# Mutational analysis of a nanobody designed against a bacterial ABC transporter subunit

The starting design was a 125-residue nanobody (VHH) that sat against a patch of helices and adjoining loops on the ATP-binding subunit of a bacterial fructose-amino acid ABC transporter. All structures and effects on binding were computed by a structure prediction model, and none was measured. Residues are numbered sequentially along each chain, without an antibody numbering scheme.

Target sequence: MMDITHTIDLKNISKEYGGIKVLDNINLYIRKNEFLTLLGPSGCGKTTTLRIIGGFEQPTEGKVIFEGKDITTLPPYERQINTVFQKYALFPHMNVFDNIAFGLKIKKIAKDEIRGRVKEMLRLVNLKGFENRSIDSLSGGQQQRVAIARALVNEPKVLLLDEPLGALDLKLRKDMQTELKNMQKRIGITFIYVTHDQEEALTMSDTIVVMDKGIIQQIGTPVDIYN

Starting design: EVQLLESGGGLVQPGGSLRLSCAASGFTSLYLMDSWVRQAPGKGPEWVSGIFGNTGNTYYARSVKGRFTISRDNSKNTLYLQMNSLRAEDTAVYYCARILGGPDSPDWEDDIIYRGQGTLVTVSS

The two are predicted to dock like this:
Amino acid sequence: MMDITHTIDLKNISKEYGGIKVLDNINLYIRKNEFLTLLGPSGCGKTTTLRIIGGFEQPTEGKVIFEGKDITTLPPYERQINTVFQKYALFPHMNVFDNIAFGLKIKKIAKDEIRGRVKEMLRLVNLKGFENRSIDSLSGGQQQRVAIARALVNEPKVLLLDEPLGALDLKLRKDMQTELKNMQKRIGITFIYVTHDQEEALTMSDTIVVMDKGIIQQIGTPVDIYN
Amino acid sequence: EVQLLESGGGLVQPGGSLRLSCAASGFTSLYLMDSWVRQAPGKGPEWVSGIFGNTGNTYYARSVKGRFTISRDNSKNTLYLQMNSLRAEDTAVYYCARILGGPDSPDWEDDIIYRGQGTLVTVSS
């Protein structure tokens, strides 16, 4: 019986591309309401791991277990997991409201409920009043906040963040780190964060998973990893 | 559209008890804390208590801790505040509210997303 305090369990996950093994027998559990970071250099397998969790990639071997259920073969849109990507996250022809509302409109949620949920999301990401702004009028940090709002509006149980701060300058990056940490605590869902930046991992994470060459090298708290 | 309607206010003697109810209609969001806020005559609003729907964790202002109990009945979409050992300083209009964020936010008033019309509680001899 899977521990119900685990949101995600990766069981014997391996992945190959063209005969090259990029993940080699990954075993990892991720708790409910946890900020967990996959930390490692380019090519270590962190992004591939995140994509397998999101359903954007299929593992070559192994299983992805979500709250005790095997979801390995489910496509992304059938998972209660949403992803924030670093680039091309927003529809440039849609304003802020329409970007955030997109998934709700697909589900045919009532107009009044959509308006309420978008309002809540804009307050969450500190963009109150931005409903009618065009995407190209926003700073990079503001665009990232819209992307986060869009990913959260459907109330997923897990949020995946793929190097979301990489395009931001140093000051905005530090501000956004604080916001992401506080946001996770406020909404109480699991965040899985992928980065190569040790400071981001040490600052935001409850648990850090250090990866290199397709394997897990170490798992621990920020204190454990620093030492 | 989310609407919140309070009831259960009234006149009560010091040391007495009241139970406030807040009936909600419309959708529910897991990101908001269901809260009670009160405003005494001539004073600013004071956050009293809150409960998060996703965790069930409850929070209380120091002035009411041990005397008030917040609870929620999900089947009825109703929030309750059981107020015991009432004091004259508890006299206020009590509002139910849904607030983005926890009680430690310095700007919690700006984070009230929905608020009802209020119910008057008077504690007097």

In the binder's CDR1, F27 lay across target E113, G116, R117 and E120, while T28, S29 and L30 made hydrogen bonds along target R117, E120 and E155. Binder Y31 nestled among target M121, L152, E155 and I187. From CDR2, N54 bonded to the target backbone at I187. CDR3 gathered L100, D110, D111 and I113 around target R123, and its Y114 hydrogen-bonded to target E120.

## F27E + I112Q

F27E + I112Q was predicted to bind far more weakly than the starting design, which was retained. Binder I112 had only grazed target R123, whereas F27 had covered a helical surface including target E113 and E120. The mutant could not be placed reliably, but exchanging a ring for a carboxylate between two glutamates plausibly cost packing and added repulsion.

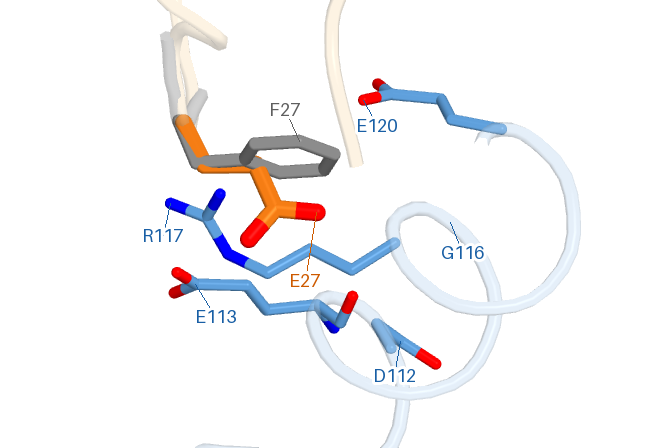
F27E laid onto the earlier pose, with the old side chain in gray, the new one in orange and target residues, including E113, R117 and E120, in blue. Dashes in these pictures mark polar contacts in a single prediction; only those that persist from model to model count as bonds in the text.

## F52Y + L100Y

The F52Y + L100Y mutant was inferior to the start by the score and was dropped. Binder F52 had brushed target R186, and L100 had rested against target R123, L124 and R186. No dependable pose emerged, although tyrosine may have been too bulky for the leucine's space.

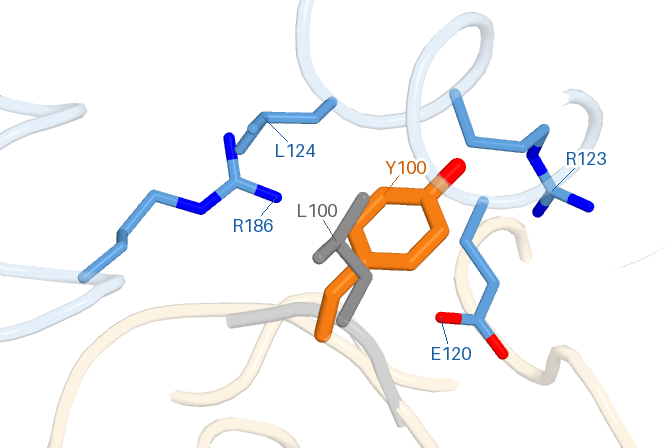
L100Y laid onto the earlier pose, with target R123, L124 and R186.

## L32N + L100M

L32N + L100M was expected to reduce affinity, so the start remained the best design so far. Binder L32 had leaned on target E120, and L100 on the patch around target L124. With the new pose uncertain, it could only be inferred that polar asparagine, flexible methionine or both fitted less well than leucine.

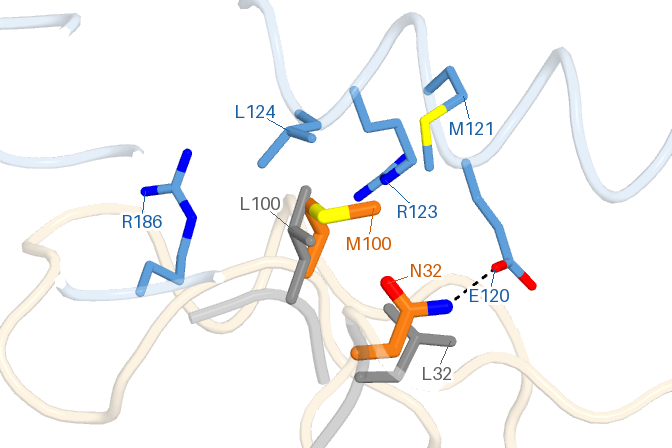
L32N and L100M with target E120, R123, L124 and R186.

## Y31K + L32Y

Combining Y31K with L32Y was predicted to diminish binding sharply, and neither was kept. Binder Y31 had packed against nonpolar target M121, L152 and I187 and hydrogen-bonded to the L152 backbone. The model found no convincing placement for the mutant. Lysine probably suited that environment poorly, and tyrosine at binder position 32 may have crowded target E120.

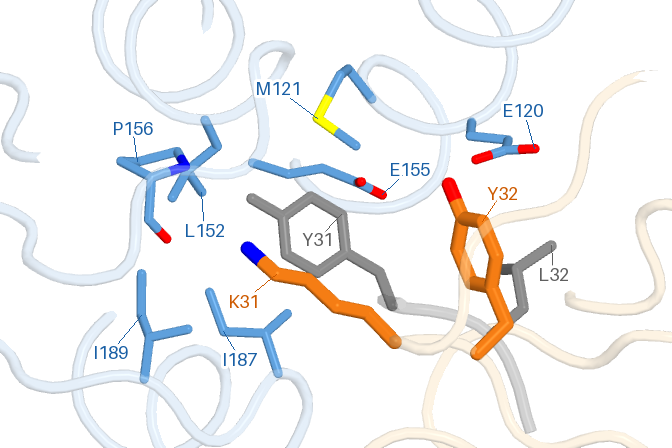
Y31K and L32Y laid onto the earlier pose, with target E120, M121, L152 and I187.

## S29Y + F52E

By the score, S29Y + F52E was far inferior to the start and was set aside. The small binder S29 had hydrogen-bonded to target E120 and E155, an arrangement tyrosine was unlikely to reproduce. F52E replaced a ring at the edge of target R186 with a charge. The mutant's own contacts could not be established.

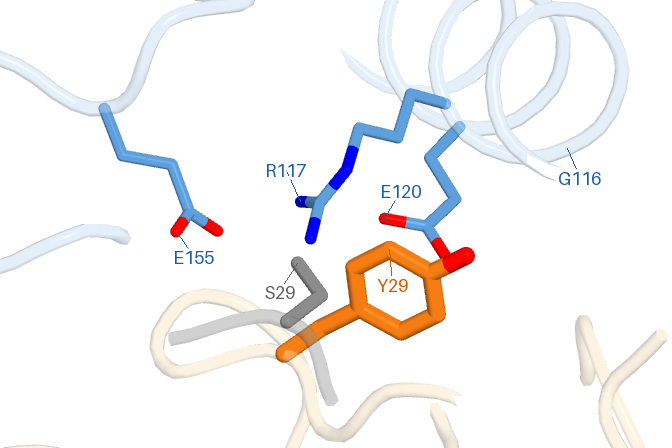
S29Y laid onto the earlier pose, with target R117, E120 and E155.

## T58I + D111E

T58I + D111E was predicted to boost binding and became the best design so far. Binder position 58 had no stable target contact before or after. Binder D111 had formed a salt bridge with target R123, while the longer E111 only skimmed target R186. These contacts did not explain the gain.

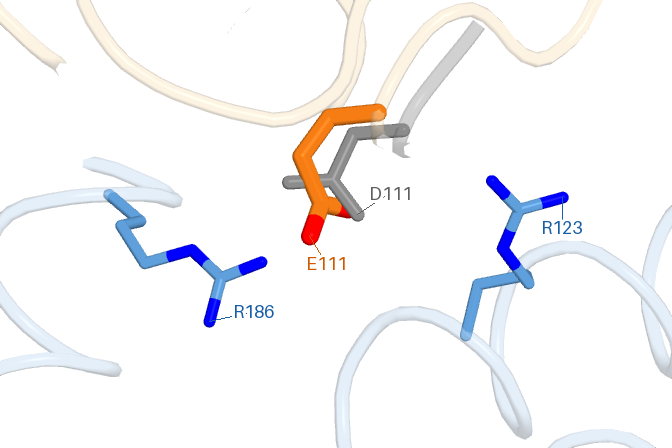
D111E with target R123 and R186.

## Y31D + N54S

Added to that design, Y31D + N54S was predicted to be very harmful and was discarded. Binder N54 had by then bonded to the target backbone at I187 and G188, which the shorter serine might not reach. Aspartate in place of binder Y31 would put a negative charge beside nonpolar target residues and E155. Both explanations were tentative, since the pose was unresolved.

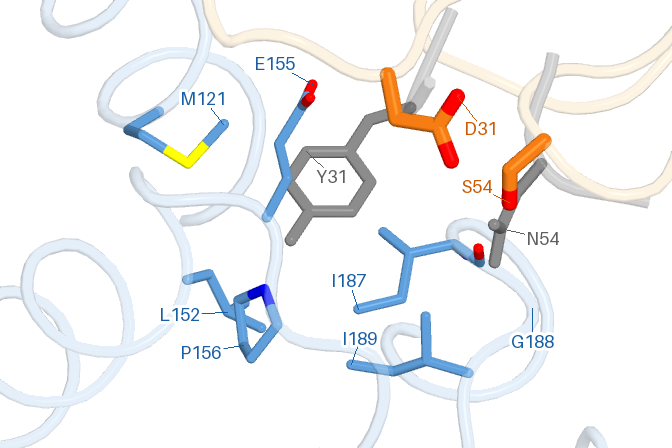
Y31D and N54S laid onto the earlier pose, with target M121, E155, I187 and G188.

## F52H + P106S

F52H + P106S was expected to enhance affinity greatly, and both mutations were carried forward. Where binder F52 had scarcely reached target R186, H52 hydrogen-bonded to its backbone and packed against target I187. Binder T55 also settled against target G188, while binder position 106 remained without lasting contact. Histidine's combination of a ring and polar nitrogens offered a likely explanation, although its effect was not separated from that of P106S.

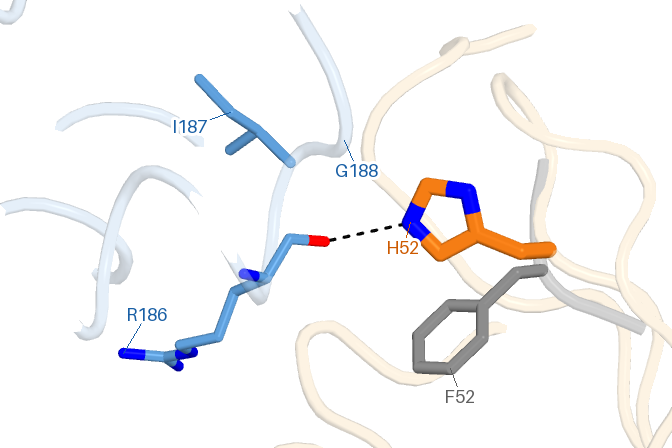
F52H with target R186, I187 and G188.

## G53P + I113D

The G53P + I113D mutant was predicted to bind much more weakly than the best design so far and was not retained. Binder I113 had packed against target R123, but D113 merely brushed target K119. In CDR1, L30 gained contacts with target R117 and E120, while hydrogen bonds from T28 to target R117 and from S29 and L30 to target E155 disappeared. Binder position 53 made no steady contact in either form, though proline may have strained CDR2.

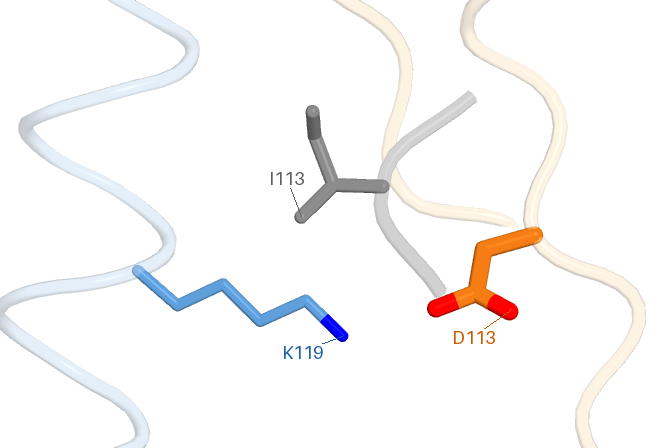
I113D with target K119, the earlier binder laid onto the new pose.

## Y31L + L32Q

For Y31L + L32Q, the prediction was greatly diminished binding, and the pair was rejected. No trustworthy pose was obtained. Leucine kept binder position 31 hydrophobic but lacked the ring and the hydroxyl that had engaged target L152. Glutamine may also have disturbed the packing of binder position 32 against target E120.

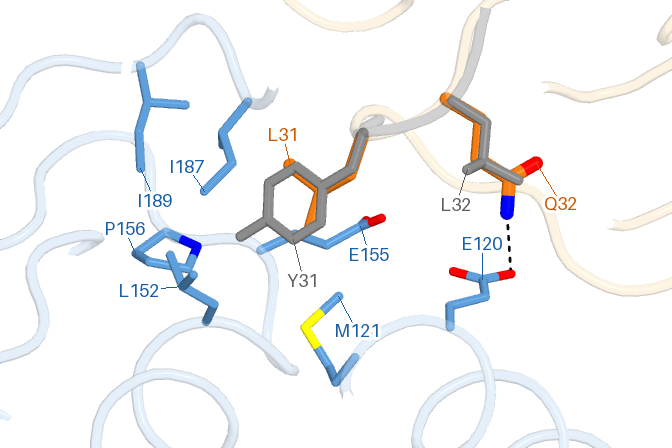
Y31L and L32Q with target E120, M121, L152 and I187.

## D107N + I113D

D107N + I113D was far inferior by the score, leaving the best design so far unchanged. Binder position 107 had no persistent contact either way. Binder D113 replaced isoleucine's packing against target R123 with a salt bridge, while S29 lost its bond to target E155 and H52 its packing against target I187. Charge pairing apparently did not compensate for these losses.

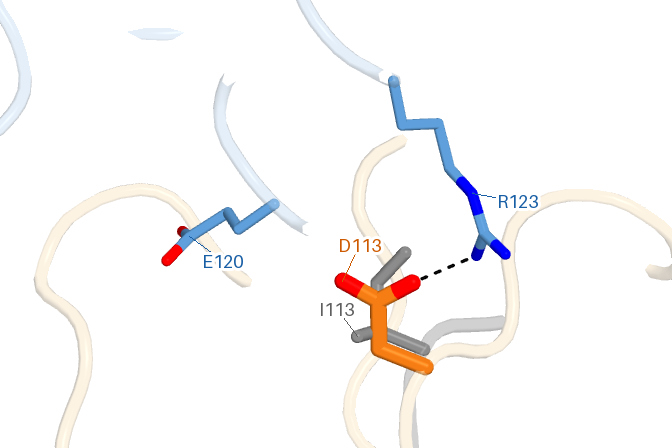
I113D with target E120 and R123.

## L30I + L100D

L30I + L100D was expected to reduce affinity severely and was also dropped. Binder I30 still touched target E155 but lacked the earlier backbone hydrogen bond. Binder D100 formed salt bridges with target R123 and R186 yet lost contact with target L124, and CDR1 gave up hydrogen bonds to target R117 and E120. Nonpolar packing may have mattered more than charge near the arginines, though L30I could have shared the blame.

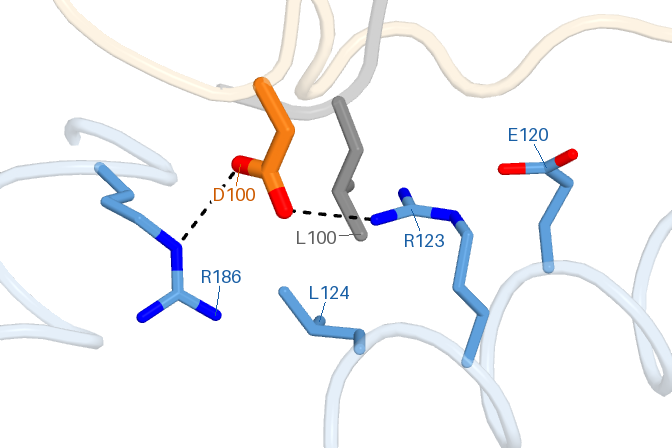
L100D with target R123, L124 and R186.

## Y31L + N54D

Pairing Y31L with N54D was predicted to be highly harmful, so neither was adopted. The mutant had no well-defined pose. Leucine again could not supply the hydrogen bond of binder Y31, and aspartate lacked the amide donor with which binder N54 had probably engaged the target backbone at I187 and G188.

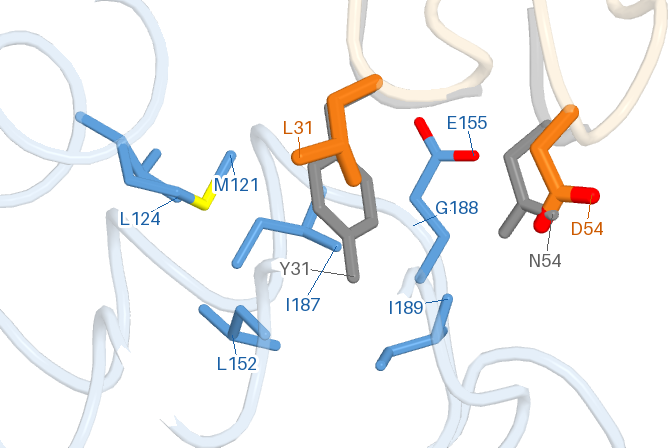
Y31L and N54D with target M121, L152, I187 and G188.

## Y31H + M33W

The Y31H + M33W mutant was predicted to bind more tightly and became the best design so far. Binder H31 still packed against target M121 and I187, but hydrogen-bonded to target E120 instead of L152. Binder N54 traded its bond to target G188 for packing against G188 and I189, while S29 let go of target E155 and H52 of target I187. Histidine plausibly suited the site as another ring capable of hydrogen bonding. Binder position 33 had no steady target contact before or after, but tryptophan may have contributed indirectly.

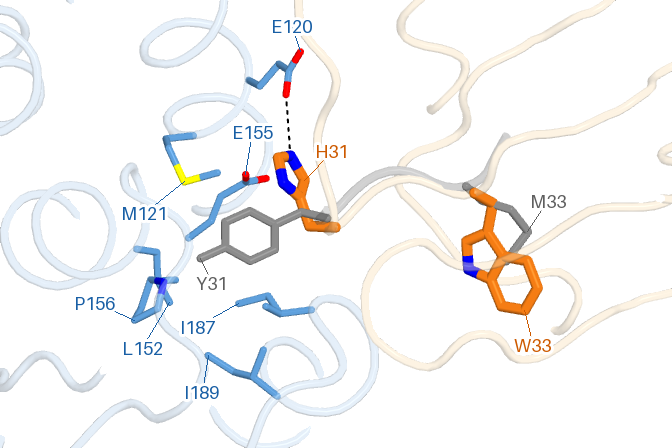
Y31H and M33W with target E120, M121, L152 and I187.

## L30K + Y114H

L30K + Y114H was predicted to diminish binding substantially and was not kept. Binder K30 preserved leucine's contacts with target E155, whereas H114 lost tyrosine's hydrogen bond and packing with target E120. Although binder S29 and H31 gained contacts, F27 slipped off target G116 and E120, and T28 lost its bond to target R117. Histidine's shorter reach was a plausible cause, but it was not tested alone.

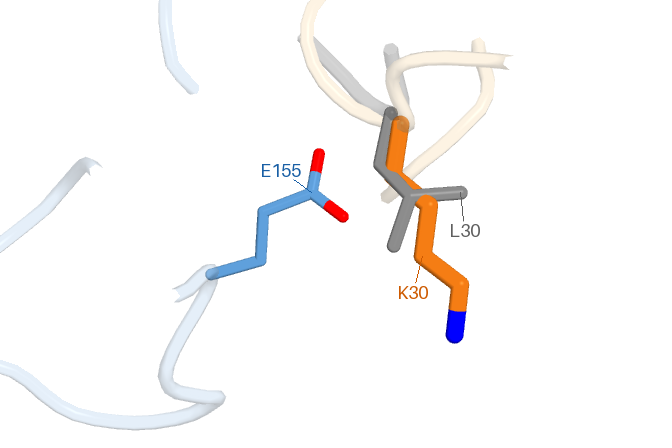
L30K with target E155.

## The final design

The best design overall carried Y31H + M33W + F52H + T58I + P106S + D111E and was predicted to bind far more tightly than the start. Its interface was modelled with confidence and included a salt bridge from binder E111 to target R186.

Final design: EVQLLESGGGLVQPGGSLRLSCAASGFTSLHLWDSWVRQAPGKGPEWVSGIHGNTGNIYYARSVKGRFTISRDNSKNTLYLQMNSLRAEDTAVYYCARILGGPDSSDWEDEIIYRGQGTLVTVSS

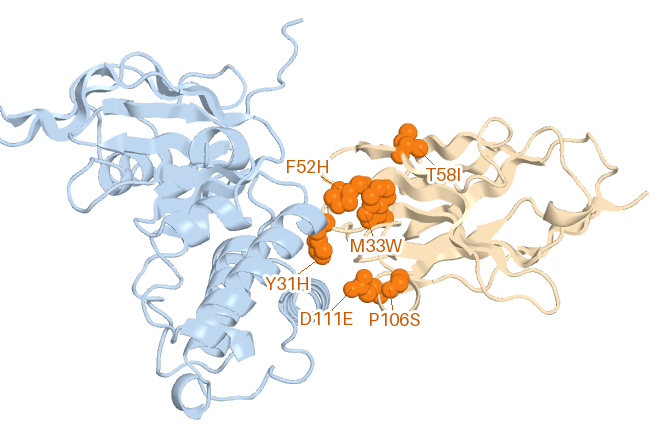
The final complex, with the target in pale blue, the binder in pale orange and side chains that differ from the start as orange spheres.

Because mutations came in pairs, preferences at single positions remained inferences. In CDR1, the predictions favored an aromatic F27 on the target helix, a small polar S29 near target E120, leucine at 32, and a hydrogen-bonding ring at 31 against target M121 and I187. In CDR2, they favored H52 and N54, whose polar groups met the target backbone at R186 and I187. In CDR3, they favored nonpolar L100 against target L124, acidic E111 near target R186, isoleucine retained at 113, and Y114 reaching target E120. They disfavored mutants with a charge at binder position 27 or 31, leucine at 31, extra bulk at 29, or aspartate at 100 or 113, even when that aspartate formed a salt bridge.